Designing a minibinder for an RTX toxin-activating lysine-acyltransferase

The target is an RTX toxin-activating lysine-acyltransferase, an enzyme that attaches fatty acyl groups to bacterial toxins.

Target sequence: MTSRQLDKKITFAMLGEATALMAESPLHKDRSISDIGGLILPPLMLGQLRIWRRGGLPVALATWAWLDEATENAVLHQDHLPDPDQWNSGENPVVIDFIAPFGDGFQTARDLKRSIFPDRALRSVRRDGKGHVLRIVQHPGRDHLGRPVKARAYAS

The binder is a helical miniprotein of 68 residues, starting as: DDDDDDEEELRRLLELDGGPTDEEIEAIIAKAKKLGYDDELLEEMYFALLLAEDGKTTYESFEEFIDN

Predicted structure:
């Protein structure tokens, strides 16, 4: 088996795990196959997706994008998702999906922060089942220039 | 006495079925602070509660989290 063939097998396996987790999520279970292509495939192919497992079974999923200012504004304030070619457009990290339907949210969030964003400020959104932004959160840290960024909560 | 009431209230607040509201998050963090959890743990709790979309939380899952 070539390295390229192994990478494809790993990619398909992770797509299956991500889809299974979405199926257990009240907010994601009714999304279309097209939505999987837009929400999961781009971050998966970029390595901007992580699956947490217990006993070899998937229990949580996070995806994130690195956005330029214009794309970030659209994602946070205009009910947009990044276009497939925009998931790595800039320097501003945004958690797009965070799915932990079995009670693993505390451990998963800790590991996400410690492993992927230990010093970086980042933003996250909560969406309803139709994709509308319900809530925007700015988490404290430093931006890509090392400048401090304060916590902010945006009520929806 | 007061600590028992605060602990029981935190236990009740952490039984969430879905993403918490801002008011629920504030109550959880305030109660945990009153119980003496350190600032680093409170920041981690705040981060996790703000990220939660449709996950469940329980006091048991919180206890596992603080033990690790």

The target site includes a helix bearing Phe106, Arg110 and Arg114, strands bearing Val95, Phe98, Arg126, Arg135 and Val137, and nearby loops. All structures here are computed rather than measured, so every effect on binding is a prediction.

Each trial makes replacements in the parent sequence, the best binder so far, and they carry forward only if predicted binding improves. Replaced residues always belong to the binder, and the residues they touch belong to the target.

Q: Binder Ile25 grazes target Arg135, while Phe47 rests against Ala109, Lys113 and His139. What does Ile25→Leu + Phe47→Tyr do?

A: Predicted binding is reduced. Leu25 has no steady contact, and Tyr47 leaves the target helix for Val137, His139 and Pro140. Its hydroxyl may suit the original niche poorly, though either replacement could be responsible.

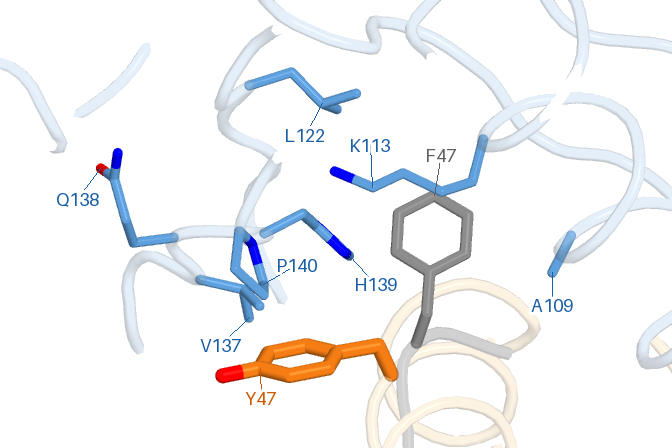
Phe47→Tyr near target Ala109, Lys113, Val137 and His139, with the old side chain gray, the new one orange and target residues blue. Here and below, any dashes link polar atoms that lie close in one sampled model; some don't hold up in repeat predictions, and the text doesn't count them.

Q: Binder Asp22 forms a salt bridge with Arg135, and Phe65 lies against Phe106, Gln107 and Arg110. How does Asp22→Tyr + Phe65→Asp fare?

A: The predicted loss is large, and the binder shifts. Tyr22 reaches Ala153 and the Tyr154 backbone, while Asp65 hardly meets the target. Giving up both a charge pair and aromatic packing probably outweighs the new contacts.

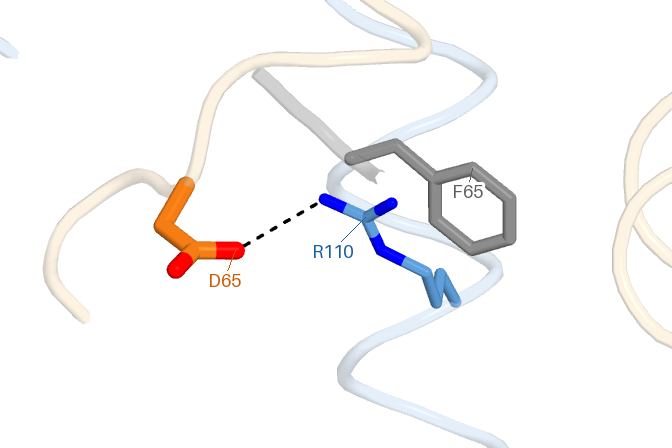
Phe65→Asp near target Arg110, with the old binder overlaid on the new pose.

Q: In the binder's third helix, Leu41 brushes Arg110, and Leu51 nestles against Val95, Phe98 and Ala109. What follows from Leu41→Phe + Leu51→Met?

A: The modelled interaction gets much weaker. Phe41 leans on Arg110, and Met51 trades Ala109 for Ser124. Branched leucine may fit this hydrophobic patch better than flexible methionine, but the two effects cannot be separated.

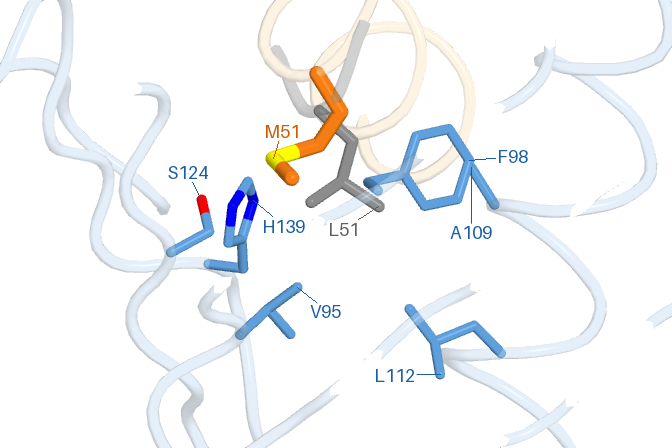
Leu51→Met among target Val95, Phe98, Ala109 and Ser124.

Q: What if Phe65→Tyr adds a hydroxyl to the fourth-helix ring that touches Phe106, Gln107 and Arg110?

A: It is predicted to impair binding. Tyr65 keeps those partners, but binder Glu64 loses a backbone hydrogen bond to Gln107, and binder Glu44 stops packing against Arg110. Accommodating the hydroxyl may disturb its surroundings.

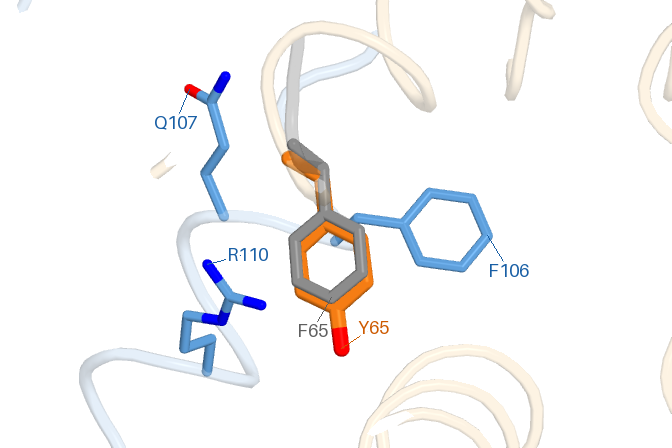
Phe65→Tyr beside target Phe106, Gln107 and Arg110.

Q: Binder Glu44, in the third helix, forms salt bridges with Arg110 and Arg114. What happens with Glu44→Lys?

A: The design is far less likely to bind, by the model, and cannot be placed reliably on the target. Repulsion between lysine and the two arginines is the likely cause.

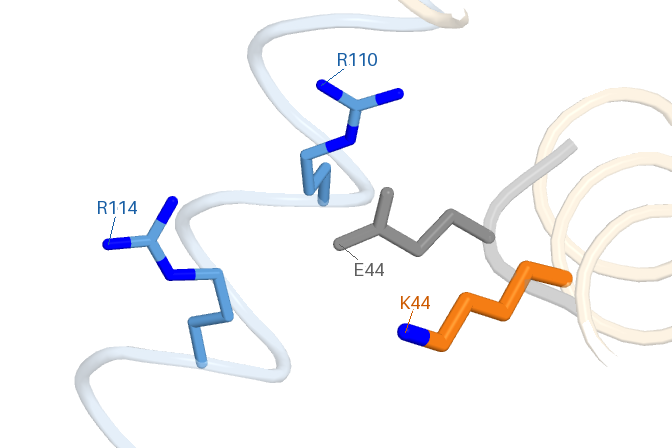
Glu44→Lys with target Arg110 and Arg114.

Q: Ile25, in the binder's second helix, only skims Arg135. What does Ile25→Tyr change?

A: It brings a large predicted loss. Tyr25 finds no steady partner, and binder Phe65 loses its contact with Gln107. These small changes do not explain the size of the effect.

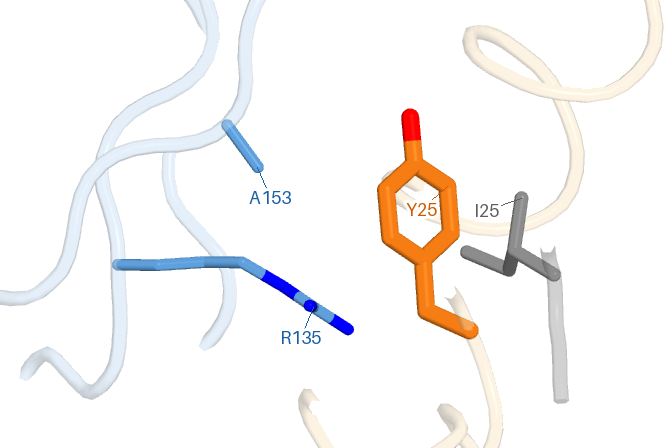
Ile25→Tyr with target Arg135 and Ala153.

Q: Binder Thr57, in the loop after the third helix, touches Phe106. How does Thr57→Phe fare?

A: Predicted binding is improved, and Phe57 joins the parent sequence. It covers Gly105 as well as Phe106, while binder Ala52 and Asp54 gain contacts with Phe98 and Ile99, respectively. A broad ring probably suits the surface that glycine leaves open.

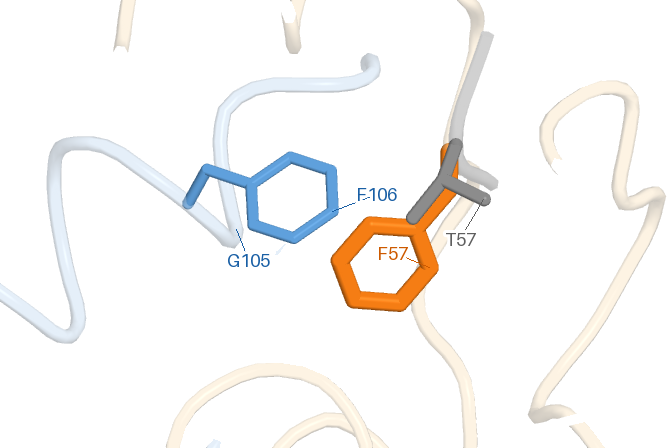
Thr57→Phe beside target Gly105 and Phe106.

Q: Binder Asp39 grazes Arg142, and Lys56 makes backbone-to-backbone hydrogen bonds with Ala100 and Gly103. What comes of Asp39→Asn + Lys56→Tyr?

A: Predicted binding is essentially unchanged, so neither is kept. Asn39 has no steady contact, and Tyr56 gains packing against Pro101 but loses the Ala100 bond. These changes may offset each other.

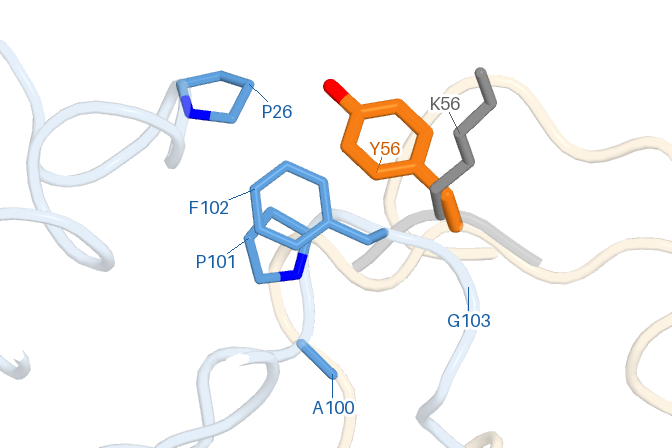
Lys56→Tyr near target Ala100, Pro101 and Gly103.

Q: Gly55, in the same binder loop, scarcely reaches Ala100. What does Gly55→Met do?

A: The modelled interaction stays about the same, and glycine remains. Met55 touches Phe98, Ala100 and Gly105, but that packing may only repay the cost of losing glycine's backbone freedom.

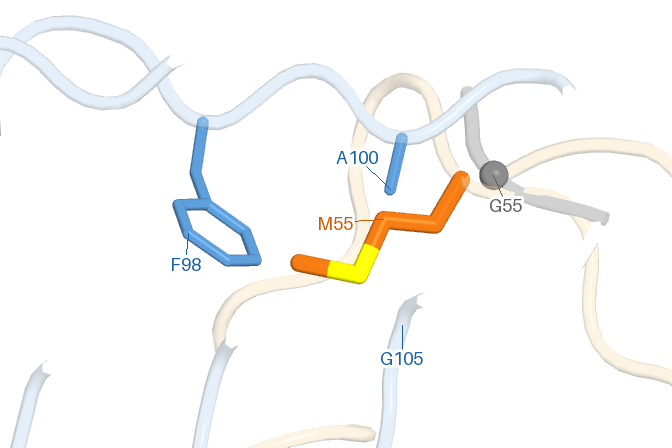
Gly55→Met near target Phe98, Ala100 and Gly105.

Q: Binder Leu50 touches Val137 and His139, and its backbone bonds to Arg126, while Glu53 contacts Leu27, Arg126 and Arg127. What about Leu50→Phe + Glu53→Gln?

A: This is a predicted gain, and both enter the parent sequence. Phe50 spreads across Val125, Arg126, Arg135, Ile136 and Val137, while Gln53 stays against Leu27 and Arg126. Wider coverage of the strands may help, though neither replacement is tested alone.

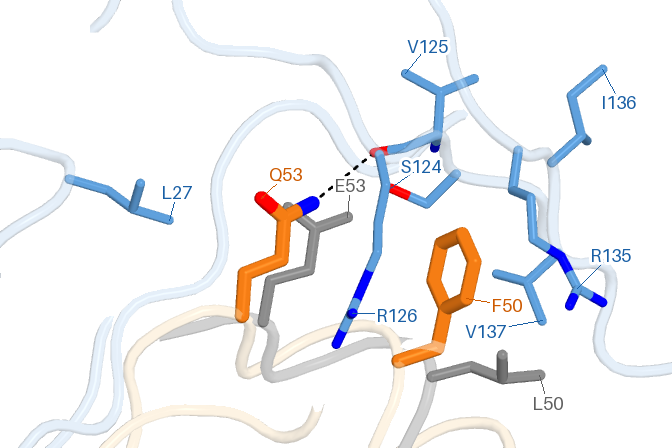
Leu50→Phe + Glu53→Gln near target Leu27, Val125, Arg126, Arg135 and Val137.

Q: In this parent sequence, Phe65 still meets Phe106, Gln107 and Arg110. What does Phe65→Asp do by itself?

A: Predicted binding is sharply reduced. Asp65 only brushes Gln107 and Arg110. A negative charge near arginine apparently cannot substitute for the ring's packing.

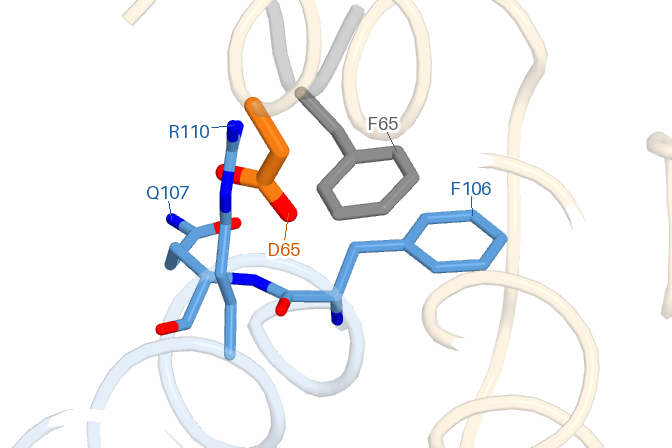
Phe65→Asp with target Phe106, Gln107 and Arg110.

Q: Binder Gly55 now lightly touches Ala100 and Pro101. How does Gly55→Tyr fare?

A: The modelled interaction gets weaker. Tyr55 rests on Ala100, Pro101 and Gly105, but binder Ala52 loses contact with Phe98. The loop may accommodate a rigid ring less easily than pliable methionine.

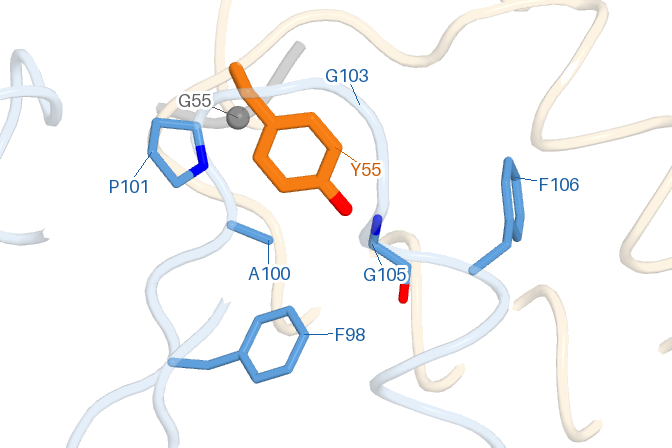
Gly55→Tyr near target Phe98, Ala100, Pro101 and Gly105.

Q: Binder Ala52 begins that loop and sits against Phe98. What follows from Ala52→Ser?

A: It is predicted to improve binding and is carried forward. Ser52 still touches Phe98, while binder Glu40 gains Arg142 and binder Phe47 regains Ala109 and Lys113. Other contacts are lost, and serine adds no hydrogen bond to the target, so the cause is unclear.

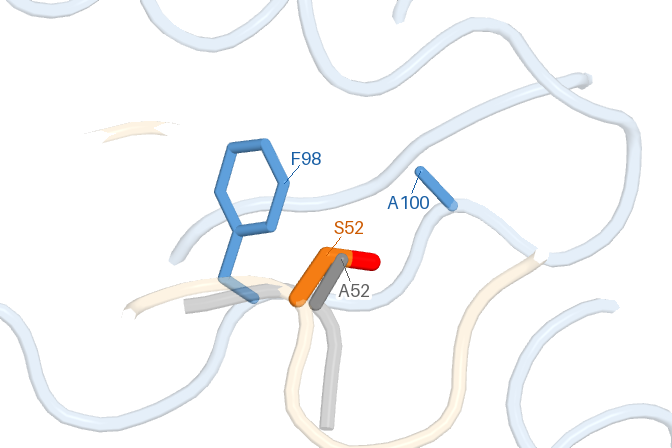
Ala52→Ser near target Phe98 and Ala100.

Q: Met45, in the binder's third helix, lies against Phe106. What happens with Met45→Lys?

A: The predicted loss is large. Lys45 still touches Phe106, but binder Glu40, Glu43 and Leu49 each lose a contact. Placing a charge in this hydrophobic cluster is probably costly.

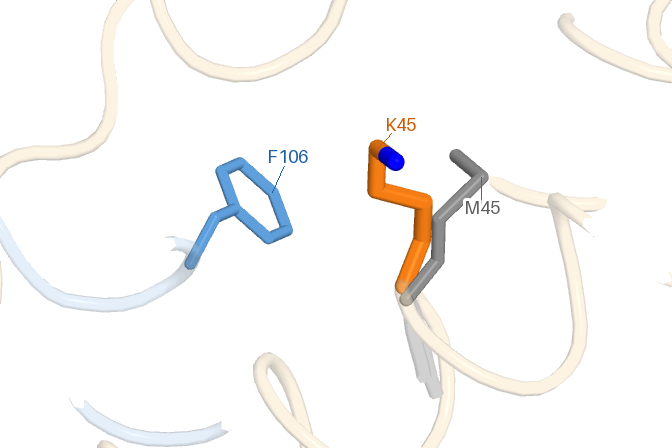
Met45→Lys beside target Phe106.

Q: Binder Asp22 now pairs with both Arg126 and Arg135. What does lengthening it through Asp22→Glu do?

A: Predicted binding is about the same, so aspartate stays. Glu22 loses the Arg126 salt bridge but keeps the one to Arg135 and packs against that residue, perhaps an even trade.

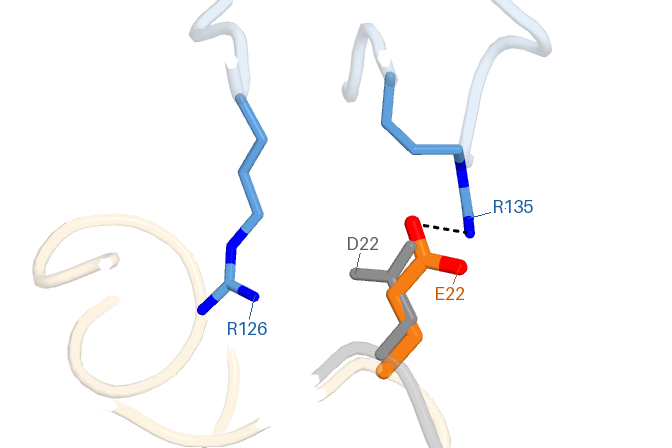
Asp22→Glu with target Arg126 and Arg135.

Q: Binder Glu44 bridges Arg110 and Arg114, while Phe47 sits among Ala109, Leu112, Lys113, Leu122 and His139. What about Glu44→Lys + Phe47→Met?

A: The modelled interaction gets far weaker. Lys44 loses both bridges and puts positive charge near Arg114, while Met47 misses the two leucines. Given its earlier effect alone, the charge reversal could account for this.

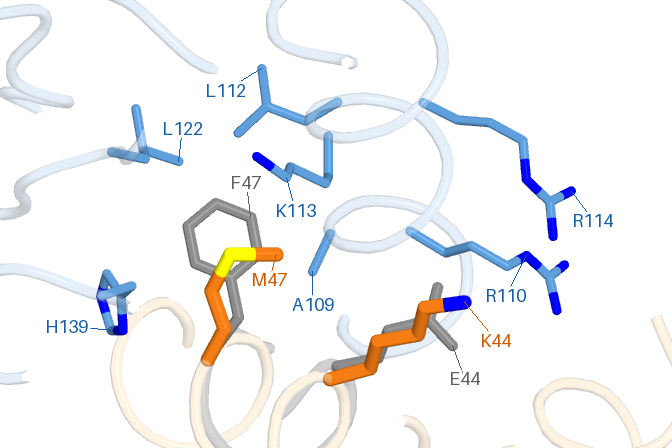
Glu44→Lys + Phe47→Met near target Arg110, Leu112, Arg114 and Leu122.

Q: Binder Leu51 rests on Val95 and Phe98. How does Leu51→Arg fare?

A: By the model, binding becomes much less likely. Arg51 hydrogen-bonds to the backbones of Val95, Ile96 and Val125, while binder Lys56 loses Phe102 and Gly103. The new bonds probably cannot pay for burying a charge.

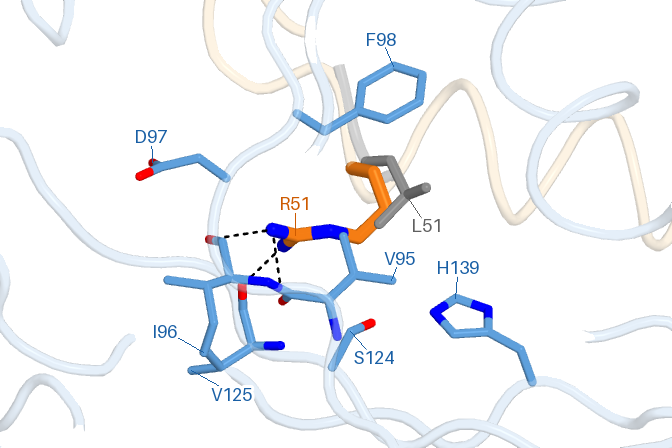
Leu51→Arg among target Val95, Ile96, Phe98 and Val125.

Q: Binder Ile25 now grazes Arg126, and Glu40 leans on Arg142. What comes of Ile25→Lys + Glu40→Leu?

A: Predicted binding is reduced. Lys25 sits near the like charge of Arg126, and Leu40 hardly reaches Arg142. Both make the binder less negative near arginines, so either may contribute.

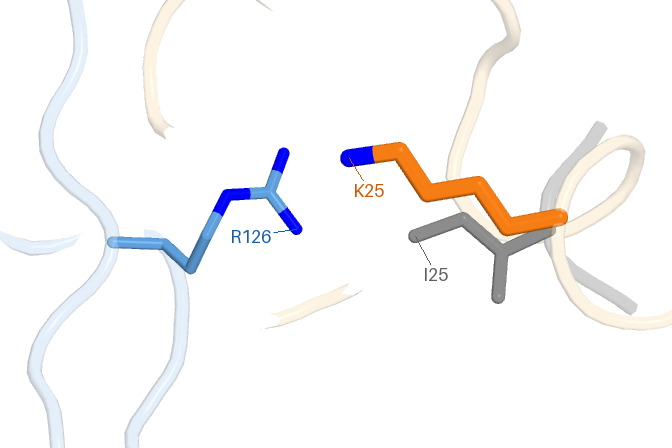
Ile25→Lys near target Arg126.

The best design carries Leu50→Phe + Ala52→Ser + Glu53→Gln + Thr57→Phe. It is predicted to bind far better than the starting design, and its interface is modelled with confidence.

Final sequence: DDDDDDEEELRRLLELDGGPTDEEIEAIIAKAKKLGYDDELLEEMYFALFLSQDGKFTYESFEEFIDN

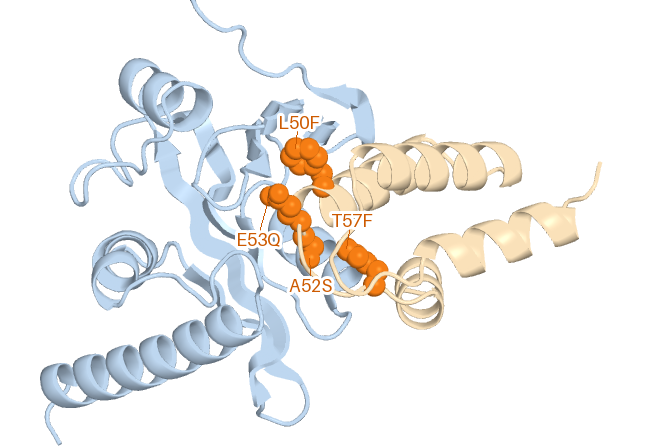
The final complex, with the target pale blue, the binder pale orange and side chains that differ from the start as orange spheres.

The predictions favor a hydrophobic center on the binder. Met45, Phe57 and Phe65 gather around target Phe106, Leu51 covers Val95 and Phe98, and Phe47 fits between the target's helix and strands. Phe50, favored together with Gln53, extends the packing across the strands. In the loop, serine is favored at 52, and glycine or methionine is tolerated at 55.

Around this center, the predictions favor acidic binder residues facing target arginines: glutamate at 44 for Arg110 and Arg114, and either aspartate or glutamate at 22 for Arg135. They disfavor positive charge at 44, 45 and 51, aspartate at 65, and tyrosine at 25, 55 or 65, even where the replacement makes new contacts.